# Substitutions in a nanobody against coatomer subunit zeta

Target, coatomer subunit zeta from saccharomyceta: MSPNLSLFSVNALLILGSDGTRIVAKYYVPPHSTSTSQNPYPTLKEQQAFEKGLLGKTVKSTADIILYDNHVVVFRAEGDVVLYVVGGLDENEMMLWQVILGLRDTLQILLKNSVDKRTIIENYDQVALAIEEIVDDGVILETDASAIVQRVSRPPQQDVQLSNIDLSEKGLLNAWEFGKKQLAERLRQGL

Starting nanobody, numbered sequentially along the chain: QVQLVESGGGSVQPGGSLRLSCVVSGYSILIFHMGWFRQVPGKGLEWVSGIIPSNGNAYYADSVKGRFTISQDNAKNTVYLQMNSLKPEDTAMYYCAAMYINYRRGTITFYWGKGTQVTVSS

In silico complex, binder last:
């Protein structure tokens, strides 16, 4: 029997205004771990200090990934907000990036392509429910935006399993090989 | 509905350059791993290039490395393939591709354009 530690992937999910406004701040700690658990930001004061430093490091950055305060942070600016997904140093950053993509795509659908501070705040109940469909207690549940949007009016139904899809360069090349086969068949049929 | 429209193909002499464009509609380009394939007469399909949406890092087939550059303009929802030092063997129909990864189902979905012809000959 192996510990279930490999399923915990996300330490925090944040949406911050470029002006420093805290819009969403979800911090997660591992449940019932048989290894050392970490709760690095247990108070609001510590969370706000982390967020202030994080925003300062990512404003005007051309990168989408940084190492900060012993964490891997994947981020994406959208209009006047920045989306953040925070994981441990040993996490696959491309998995964290898929959470960012799922969140961004979900928000675009829910908010009718107006992903900005005002619109997020005006629809916060839907946004919060959508976030709970993406990450639950640090575990990635769903990154497909259509599925997430459909579930916003429903209770959560499923546990999330880690995908066999490898997001490294090798894994991406293998994925393109499947695409090559599909396109070849389409071209053979004249579609 | 996702639609991909390629443009920028044409005829050029060896050593010349072309830039292909692929405009994506329906969804933001950033939800996809964008890439290019080409159908070479008599040889079939080969993958040419891809770009990682999170950081913009590009990767290439060995046959085009150093000559081709993939890039994207997120504001125009467009991916480009800059092709320099073209050779007759680069003659092909070039297809833009979008790869969407559905993490929950463990599935990958592909979208393609209709292609743009590149011909390199004297």
């Amino acid at each position: 029997m192996s510990p279930n530690l490999s399923l915990f992937s996300v330490n925090a999910l944040l949406i911050l205004g470029s002006d420093g406004t805290r819009i969403v701040a979800k911090y997660y700690v591992p449940p019932h771990s048989t290894s050392t658990s970490q709760n690095p930001y247990p108070t609001l004061k510590e969370q706000q200090a982390f967020e202030k430093g994080l925003l300062g490091k990512t404003v005007k950055s051309t990168a989408d990934i940084i190492l900060y305060d012993n964490h891997v942070v994947v981020f994406r600016a959208e209009g006047d907000v920045v989306l953040y997904v925070v994981g441990g140093l040993d996490e696959n950053e491309m998995m964290l990036w898929q959470v960012i993509l799922g969140l961004r795509d979900t928000l675009q659908i829910l908010l009718k392509n107006s992903v900005d501070k005002r619109t997020i705040i005006e629809n916060y109940d839907q946004v919060a429910l959508a976030i709970e469909e993406i990450v639950d207690d640090g575990v990635i549940l769903e990154t497909d935006a259509s599925a997430i949007v459909q579930r916003v009016s429903r209770p959560p139904q499923q546990d999330v399993q880690l995908s066999n899809i490898d997001l490294s360069e090798k894994g991406l090349l293998n994925a393109w090989e499947f695409g090559k086969k599909q396109l070849a068949e389409r071209l053979r049929q004249g579609l | 509905q996702v639609q991909l429209v390629e443009s920028g193909g044409g005829s050029v002499q060896p050593g010349g350059s072309l830039r292909l464009s692929c405009v994506v509609s329906g969804y933001s380009i950033l939800i996809f791993h964008m890439g290019w394939f080409r159908q070479v007469p008599g040889k079939g399909l080969e993958w040419v290039s891809g770009i990682i949406p999170s950081n913009g890092n590009a990767y290439y087939a060995d046959s085009v490395k150093g000559r081709f550059t993939i890039s994207q303009d997120n504001a125009k929802n467009t991916v480009y393939l800059q092709m320099n030092s073209l050779k007759p063997e680069d003659t092909a129909m070039y297809y833009c591709a979008a790869m969407y990864i559905n993490y929950r189902r463990g599935t990958i979905t592909f979208y393609w354009g209709k292609g743009t012809q590149v011909t390199v000959s004297s």

All structures and outcomes here are computed predictions, and none has been confirmed by experiment.

## Variant 1: I31→L

I31→L in CDR1 scores about level with the parent, which is the best design so far and here the starting nanobody. The isoleucine lies against target D105, while the leucine meets target V149 in a shifted pose. A nonpolar partner should suit leucine, but the exchange brings no clear gain.

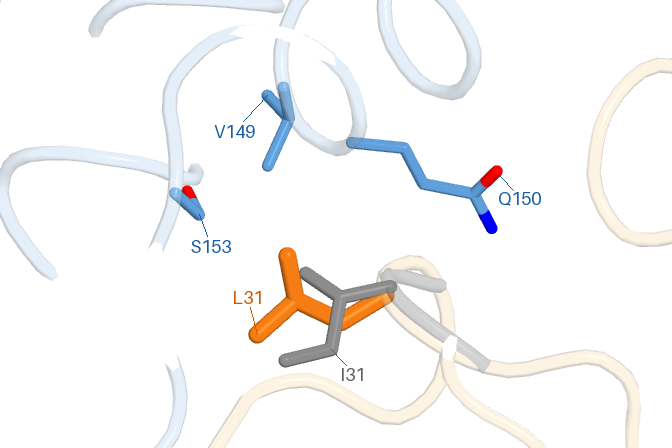
I31→L near target V149, Q150 and S153, with the parent laid onto the new pose (old side chain gray, new orange, target residues blue). These views use one predicted model apiece and draw its polar contacts as dashes; some don't hold up in repeat predictions, and the text doesn't count them.

## Variant 2: N55→D, R105→I and F110→I

Combining N55→D in CDR2 with R105→I and F110→I in CDR3 is predicted to weaken binding. The variant cannot be placed reliably on the target. In the parent, N55 and R105 have no consistent partners, whereas F110 rests on target W176, F178 and G179. Losing that ring is a plausible cause, although the other substitutions also make the binder more negative and may contribute.

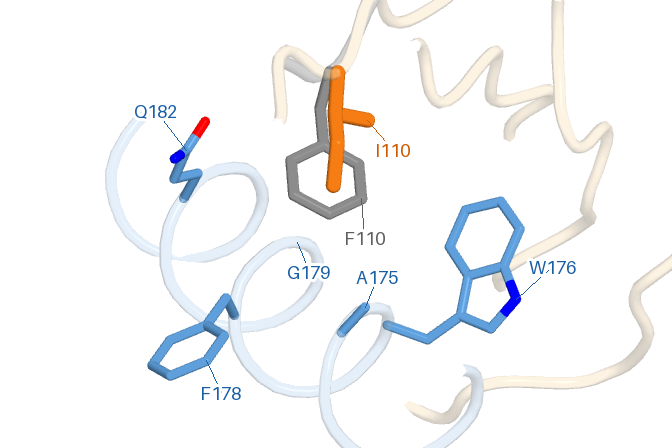
F110→I laid onto the parent's pose, beside target W176, F178 and G179.

## Variant 3: N102→Y

With N102→Y in CDR3, predicted binding is essentially unchanged. The asparagine's hydrogen bond to target D144 disappears, the pose moves, and the tyrosine lies against target P155. Aromatic rings pack well on proline, which may offset the lost polar contact.

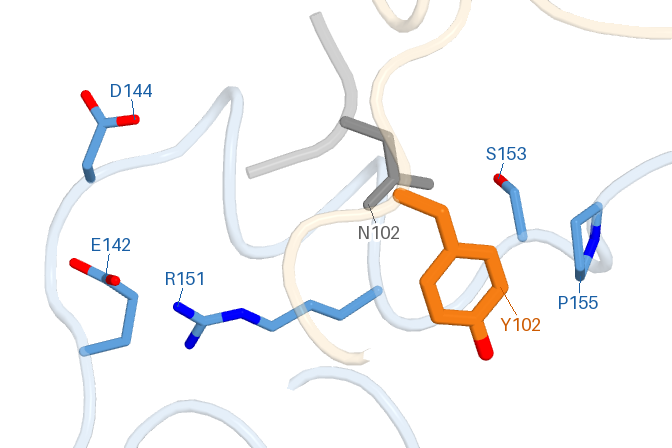
N102→Y with target D144, R151 and P155.

## Variant 4: Y27→R, S54→T and Y103→F

Y27→R in CDR1, S54→T in CDR2 and Y103→F in CDR3 together score on a par with the parent. In an altered pose, binder position 27 swaps a glancing contact with target S146 for one with E142, and position 54 still has no regular partner. F103 reaches target L167, a nonpolar contact the tyrosine lacks, but the set yields no net benefit.

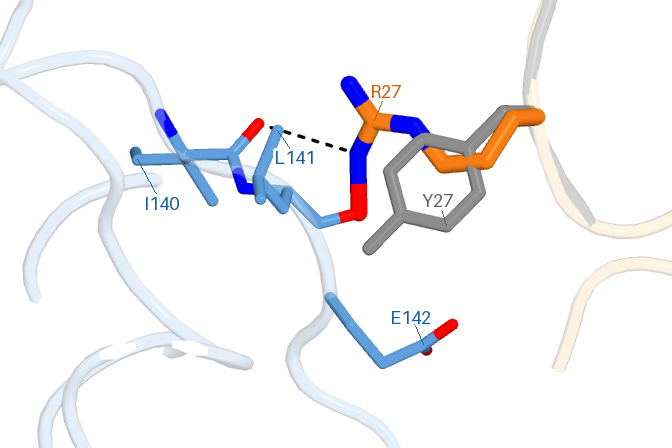
Y27→R near target I140, L141 and E142, with the parent laid onto the new pose.

## Variant 5: F110→S

F110→S in CDR3 is predicted to impair binding. No dependable pose emerges. Serine is small and polar, so it probably leaves bare the surface that phenylalanine covers on target W176, F178 and G179. Because this substitution stands alone, it shows that position 110 matters to the modelled interface.

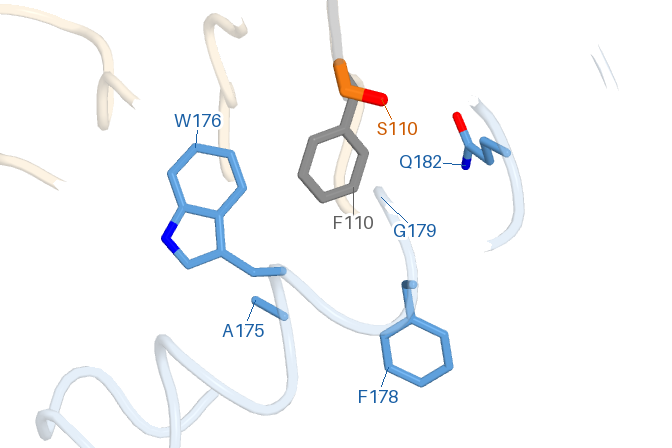
F110→S laid onto the parent's pose, beside target W176, F178 and G179.

## Variant 6: R104→H

R104→H in CDR3 makes little difference to predicted binding. The arginine only brushes target L141, E142 and T143, and after the pose changes the histidine only brushes target L110, K112 and N123. Binder Y103 gains contact with target I165, but neither side chain at 104 appears to provide an anchor.

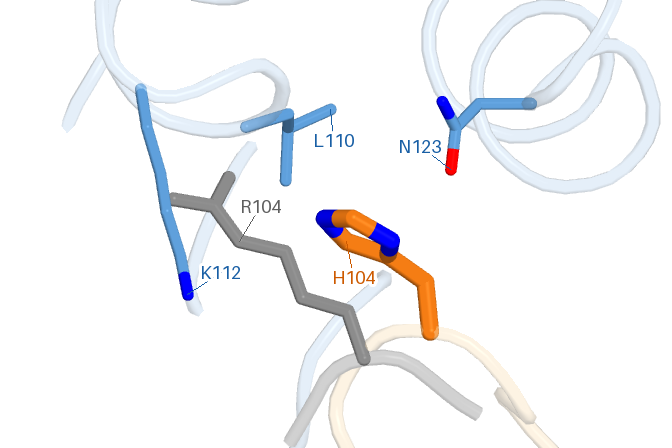
R104→H near target L110, K112 and N123, with the parent laid onto the new pose.

## Variant 7: S28→F

The CDR1 substitution S28→F scores much like the parent. Serine grazes target Q108, and phenylalanine finds no lasting contact in the rearranged complex. A large hydrophobic group presumably adds little without a surface to cover.

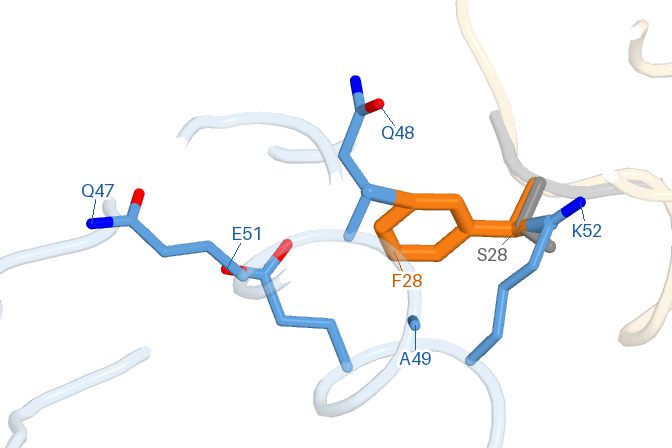
S28→F near target Q48, E51 and K52, with the parent laid onto the new pose.

## Variant 8: S28→T

S28→T at the same position also leaves predicted binding about where it was. The pose shifts, and threonine hydrogen-bonds to the backbone of target R22 while packing against I23. Binder I31 gains target Y124, and the backbone of framework A75 hydrogen-bonds to target Q48. These contacts look favorable and do not explain the lack of improvement.

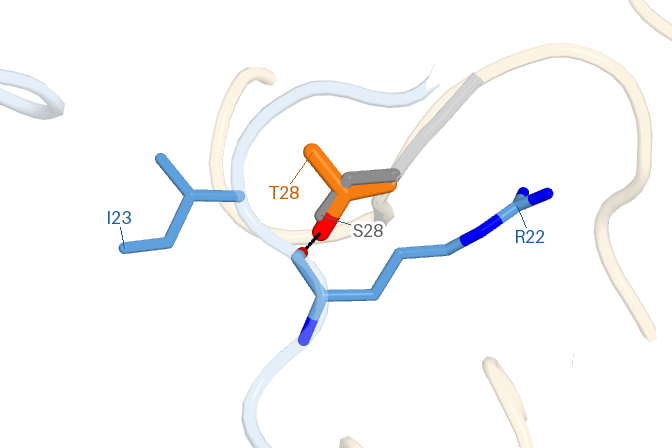
S28→T with target R22 and I23, with the parent laid onto the new pose.

## Variant 9: S54→Y

Predicted binding holds steady with S54→Y in CDR2. Although the pose changes, neither residue engages the target consistently. The position seems to lie outside the working interface.

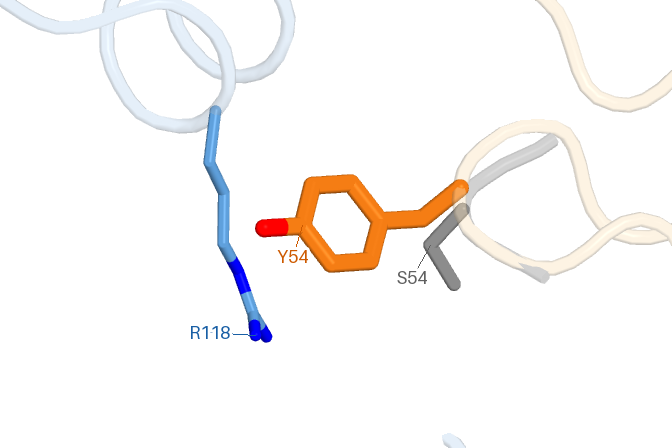
S54→Y near target R118, with the parent laid onto the new pose.

## Variant 10: I101→L

I101→L in CDR3 scores about the same as the parent. Both isomers lie against target I165, which binder Y103 also reaches in the new pose. This contact apparently accepts either branching pattern.

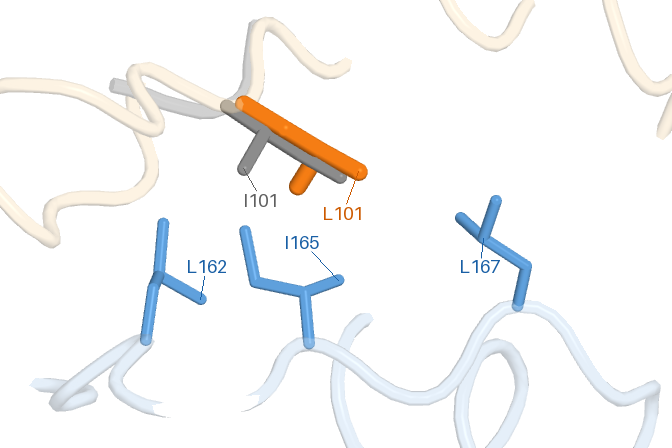
I101→L beside target L162, I165 and L167, with the parent laid onto the new pose.

## Variant 11: I31→N

I31→N in CDR1 has no clear effect on predicted binding. The contact with target D105 is lost without replacement as the pose moves, and target Q182 passes from binder W112 to F110. Since both leucine and asparagine are tolerated, position 31 probably contributes little in this parent.

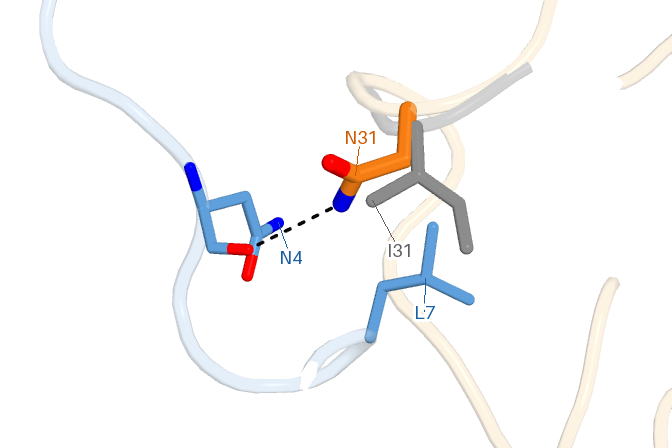
I31→N near target N4 and L7, with the parent laid onto the new pose.

## Variant 12: I31→L, P53→M and I108→L

I31→L in CDR1, P53→M in CDR2 and I108→L in CDR3 jointly score level with the parent. In the shifted pose, L31 loses touch with the target, and M53, like the proline, has no stable partner. L108 keeps the isoleucine's contacts with target I165 and A175, adds L162 and F178, and forms a backbone hydrogen bond with target V160. Wider contact at one position does not guarantee a better design.

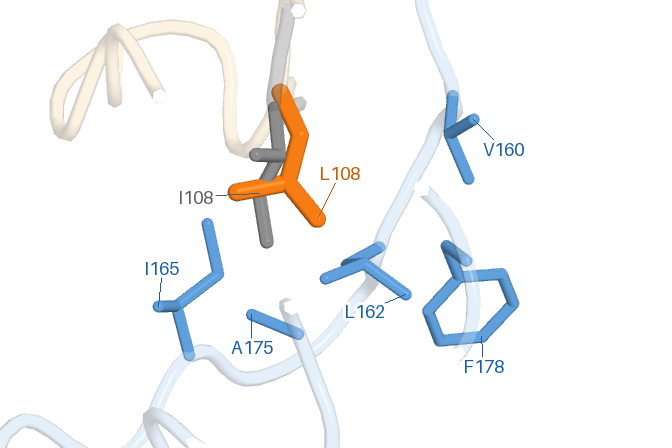
I108→L among target V160, L162, I165, A175 and F178, with the parent laid onto the new pose.

## Variant 13: Y103→L

Y103→L in CDR3 is predicted to strengthen binding, and this variant becomes the parent. Where tyrosine has no consistent partner, leucine nestles against I165 and L167 in a target loop. The pose also changes: binder G26 forms a backbone hydrogen bond with A25 in a target strand, and binder Y27 lies on target V24 and K26, while binder W112 loses target Q182.

A compact aliphatic side chain may fit the loop better than a ring, since F103 also reaches L167 in variant 4 without a gain, albeit alongside other substitutions. Some of the benefit may come from the repositioned CDR1.

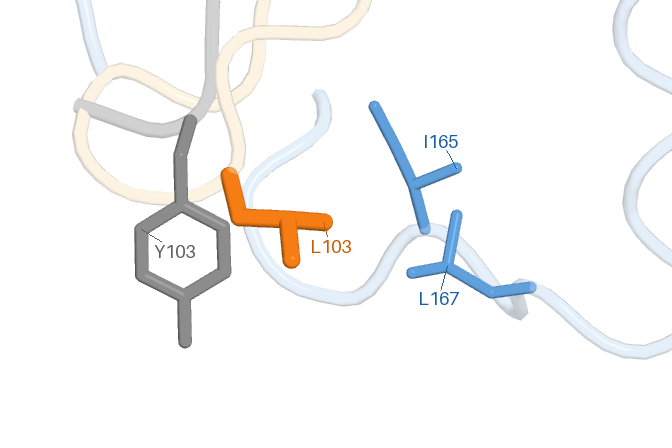
Y103→L beside target I165 and L167, with the parent laid onto the new pose.

## Variant 14: I52→P, I108→L and T109→I

Adding I52→P in CDR2 with I108→L and T109→I in CDR3 scores far above the parent, and all are carried forward. The substituted residues themselves gain little. P52 only skims target L172, which isoleucine packs against. Position 108 keeps target L162 and trades I165 and A175 for F178. I109 lightly touches target Y124 and D125, where threonine has no regular contact.

The notable gains are hydrogen bonds from unchanged CDR3 residues: N102 to the backbone of target E122, R105 to target N123, and T107 to target D125. Meanwhile binder I101 leaves target I165 and L167, and binder L45 leaves target L187. The substitutions may settle CDR3 against the helix bearing D125, but none can be credited individually.

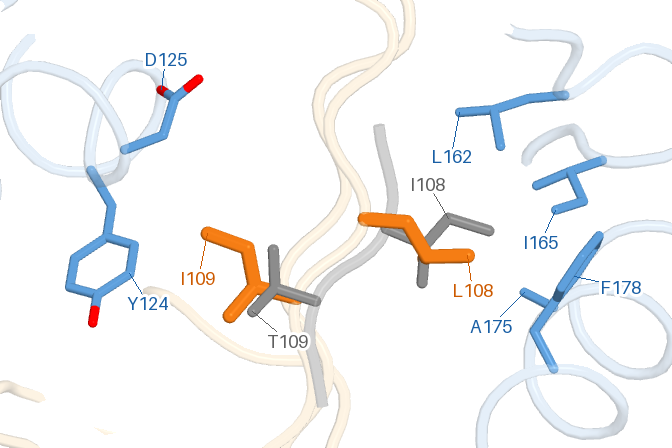
I108→L and T109→I with target Y124, D125, L162 and F178.

## Variant 15: F110→L

F110→L in CDR3 scores close to the new parent, which is retained. Leucine keeps target F178 and G179 but loses W176. Binder L108 picks up target A175, and binder W112 exchanges target G179 for R186. In this background, a sizeable nonpolar side chain seems sufficient without an aromatic ring.

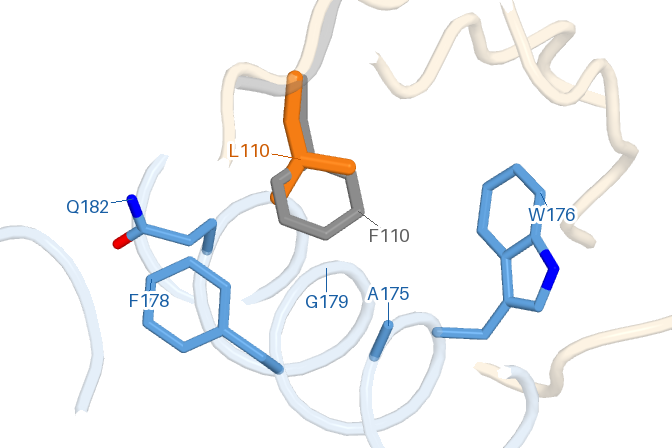
F110→L beside target W176, F178 and G179.

## Variant 16: G106→K, T107→I and F110→R

The CDR3 substitutions G106→K, T107→I and F110→R are predicted to weaken binding greatly, so the parent stays. The complex has no reliable pose. Lysine replaces a flexible glycine that grazes target L162, isoleucine lacks the hydroxyl that lets T107 hydrogen-bond to target D125, and arginine brings charge to the hydrophobic site at target W176 and F178. Each could be harmful, and their effects cannot be separated.

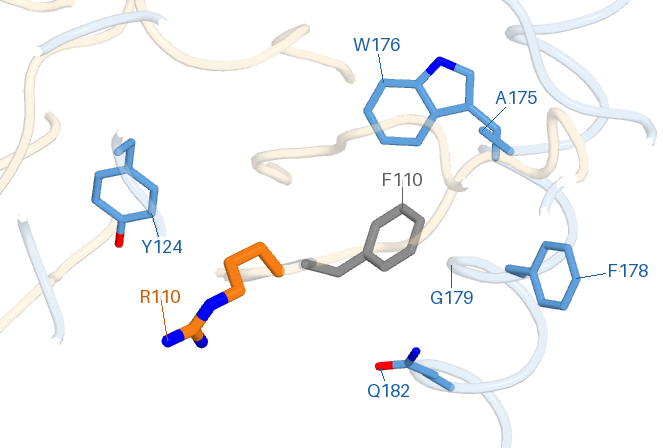
F110→R laid onto the parent's pose, near target Y124, W176, F178 and G179.

## The resulting design

The best design is variant 14, carrying I52→P, Y103→L, I108→L and T109→I. It scores far above the starting nanobody, and its interface is predicted with confidence.

Final sequence: QVQLVESGGGSVQPGGSLRLSCVVSGYSILIFHMGWFRQVPGKGLEWVSGIPPSNGNAYYADSVKGRFTISQDNAKNTVYLQMNSLKPEDTAMYYCAAMYINLRRGTLIFYWGKGTQVTVSS

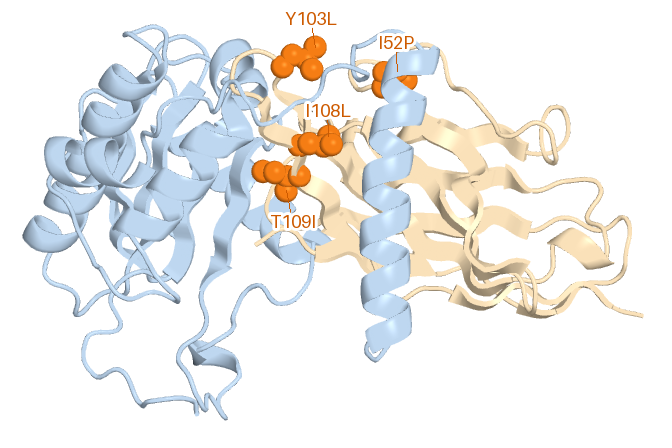
The whole final complex, with the target pale blue, the binder pale orange and side chains that differ from the start as orange spheres.

## What this target wants from a binder

The predictions favor broad hydrophobic coverage of the target's helical stretch from E169 to L187. Binder F37, W47, Y59, A97, M99 and F110 surround target W176, while L45, Y95 and W112 cover target L183. Of these, only position 110 is varied, and it favors a bulky nonpolar residue such as phenylalanine or leucine. Nearby, leucines at binder positions 103 and 108 suit target I165, L162 and F178.

The target helix around D125 favors hydrogen-bonding partners, supplied by binder Y100, N102, R105, T107 and Y111, with R105 also forming a salt bridge to D125. Binder Y27, I31 and F32 pack around target Y124, and the backbones of binder G26 and S28 pair with the target strand at A25 and I23.

The predictions argue against serine at binder position 110 and, less directly, against placing charge there or removing the hydroxyl at 107. Extra bulk at poorly engaged positions, such as 28 and 54 in the starting design, offers no predicted benefit.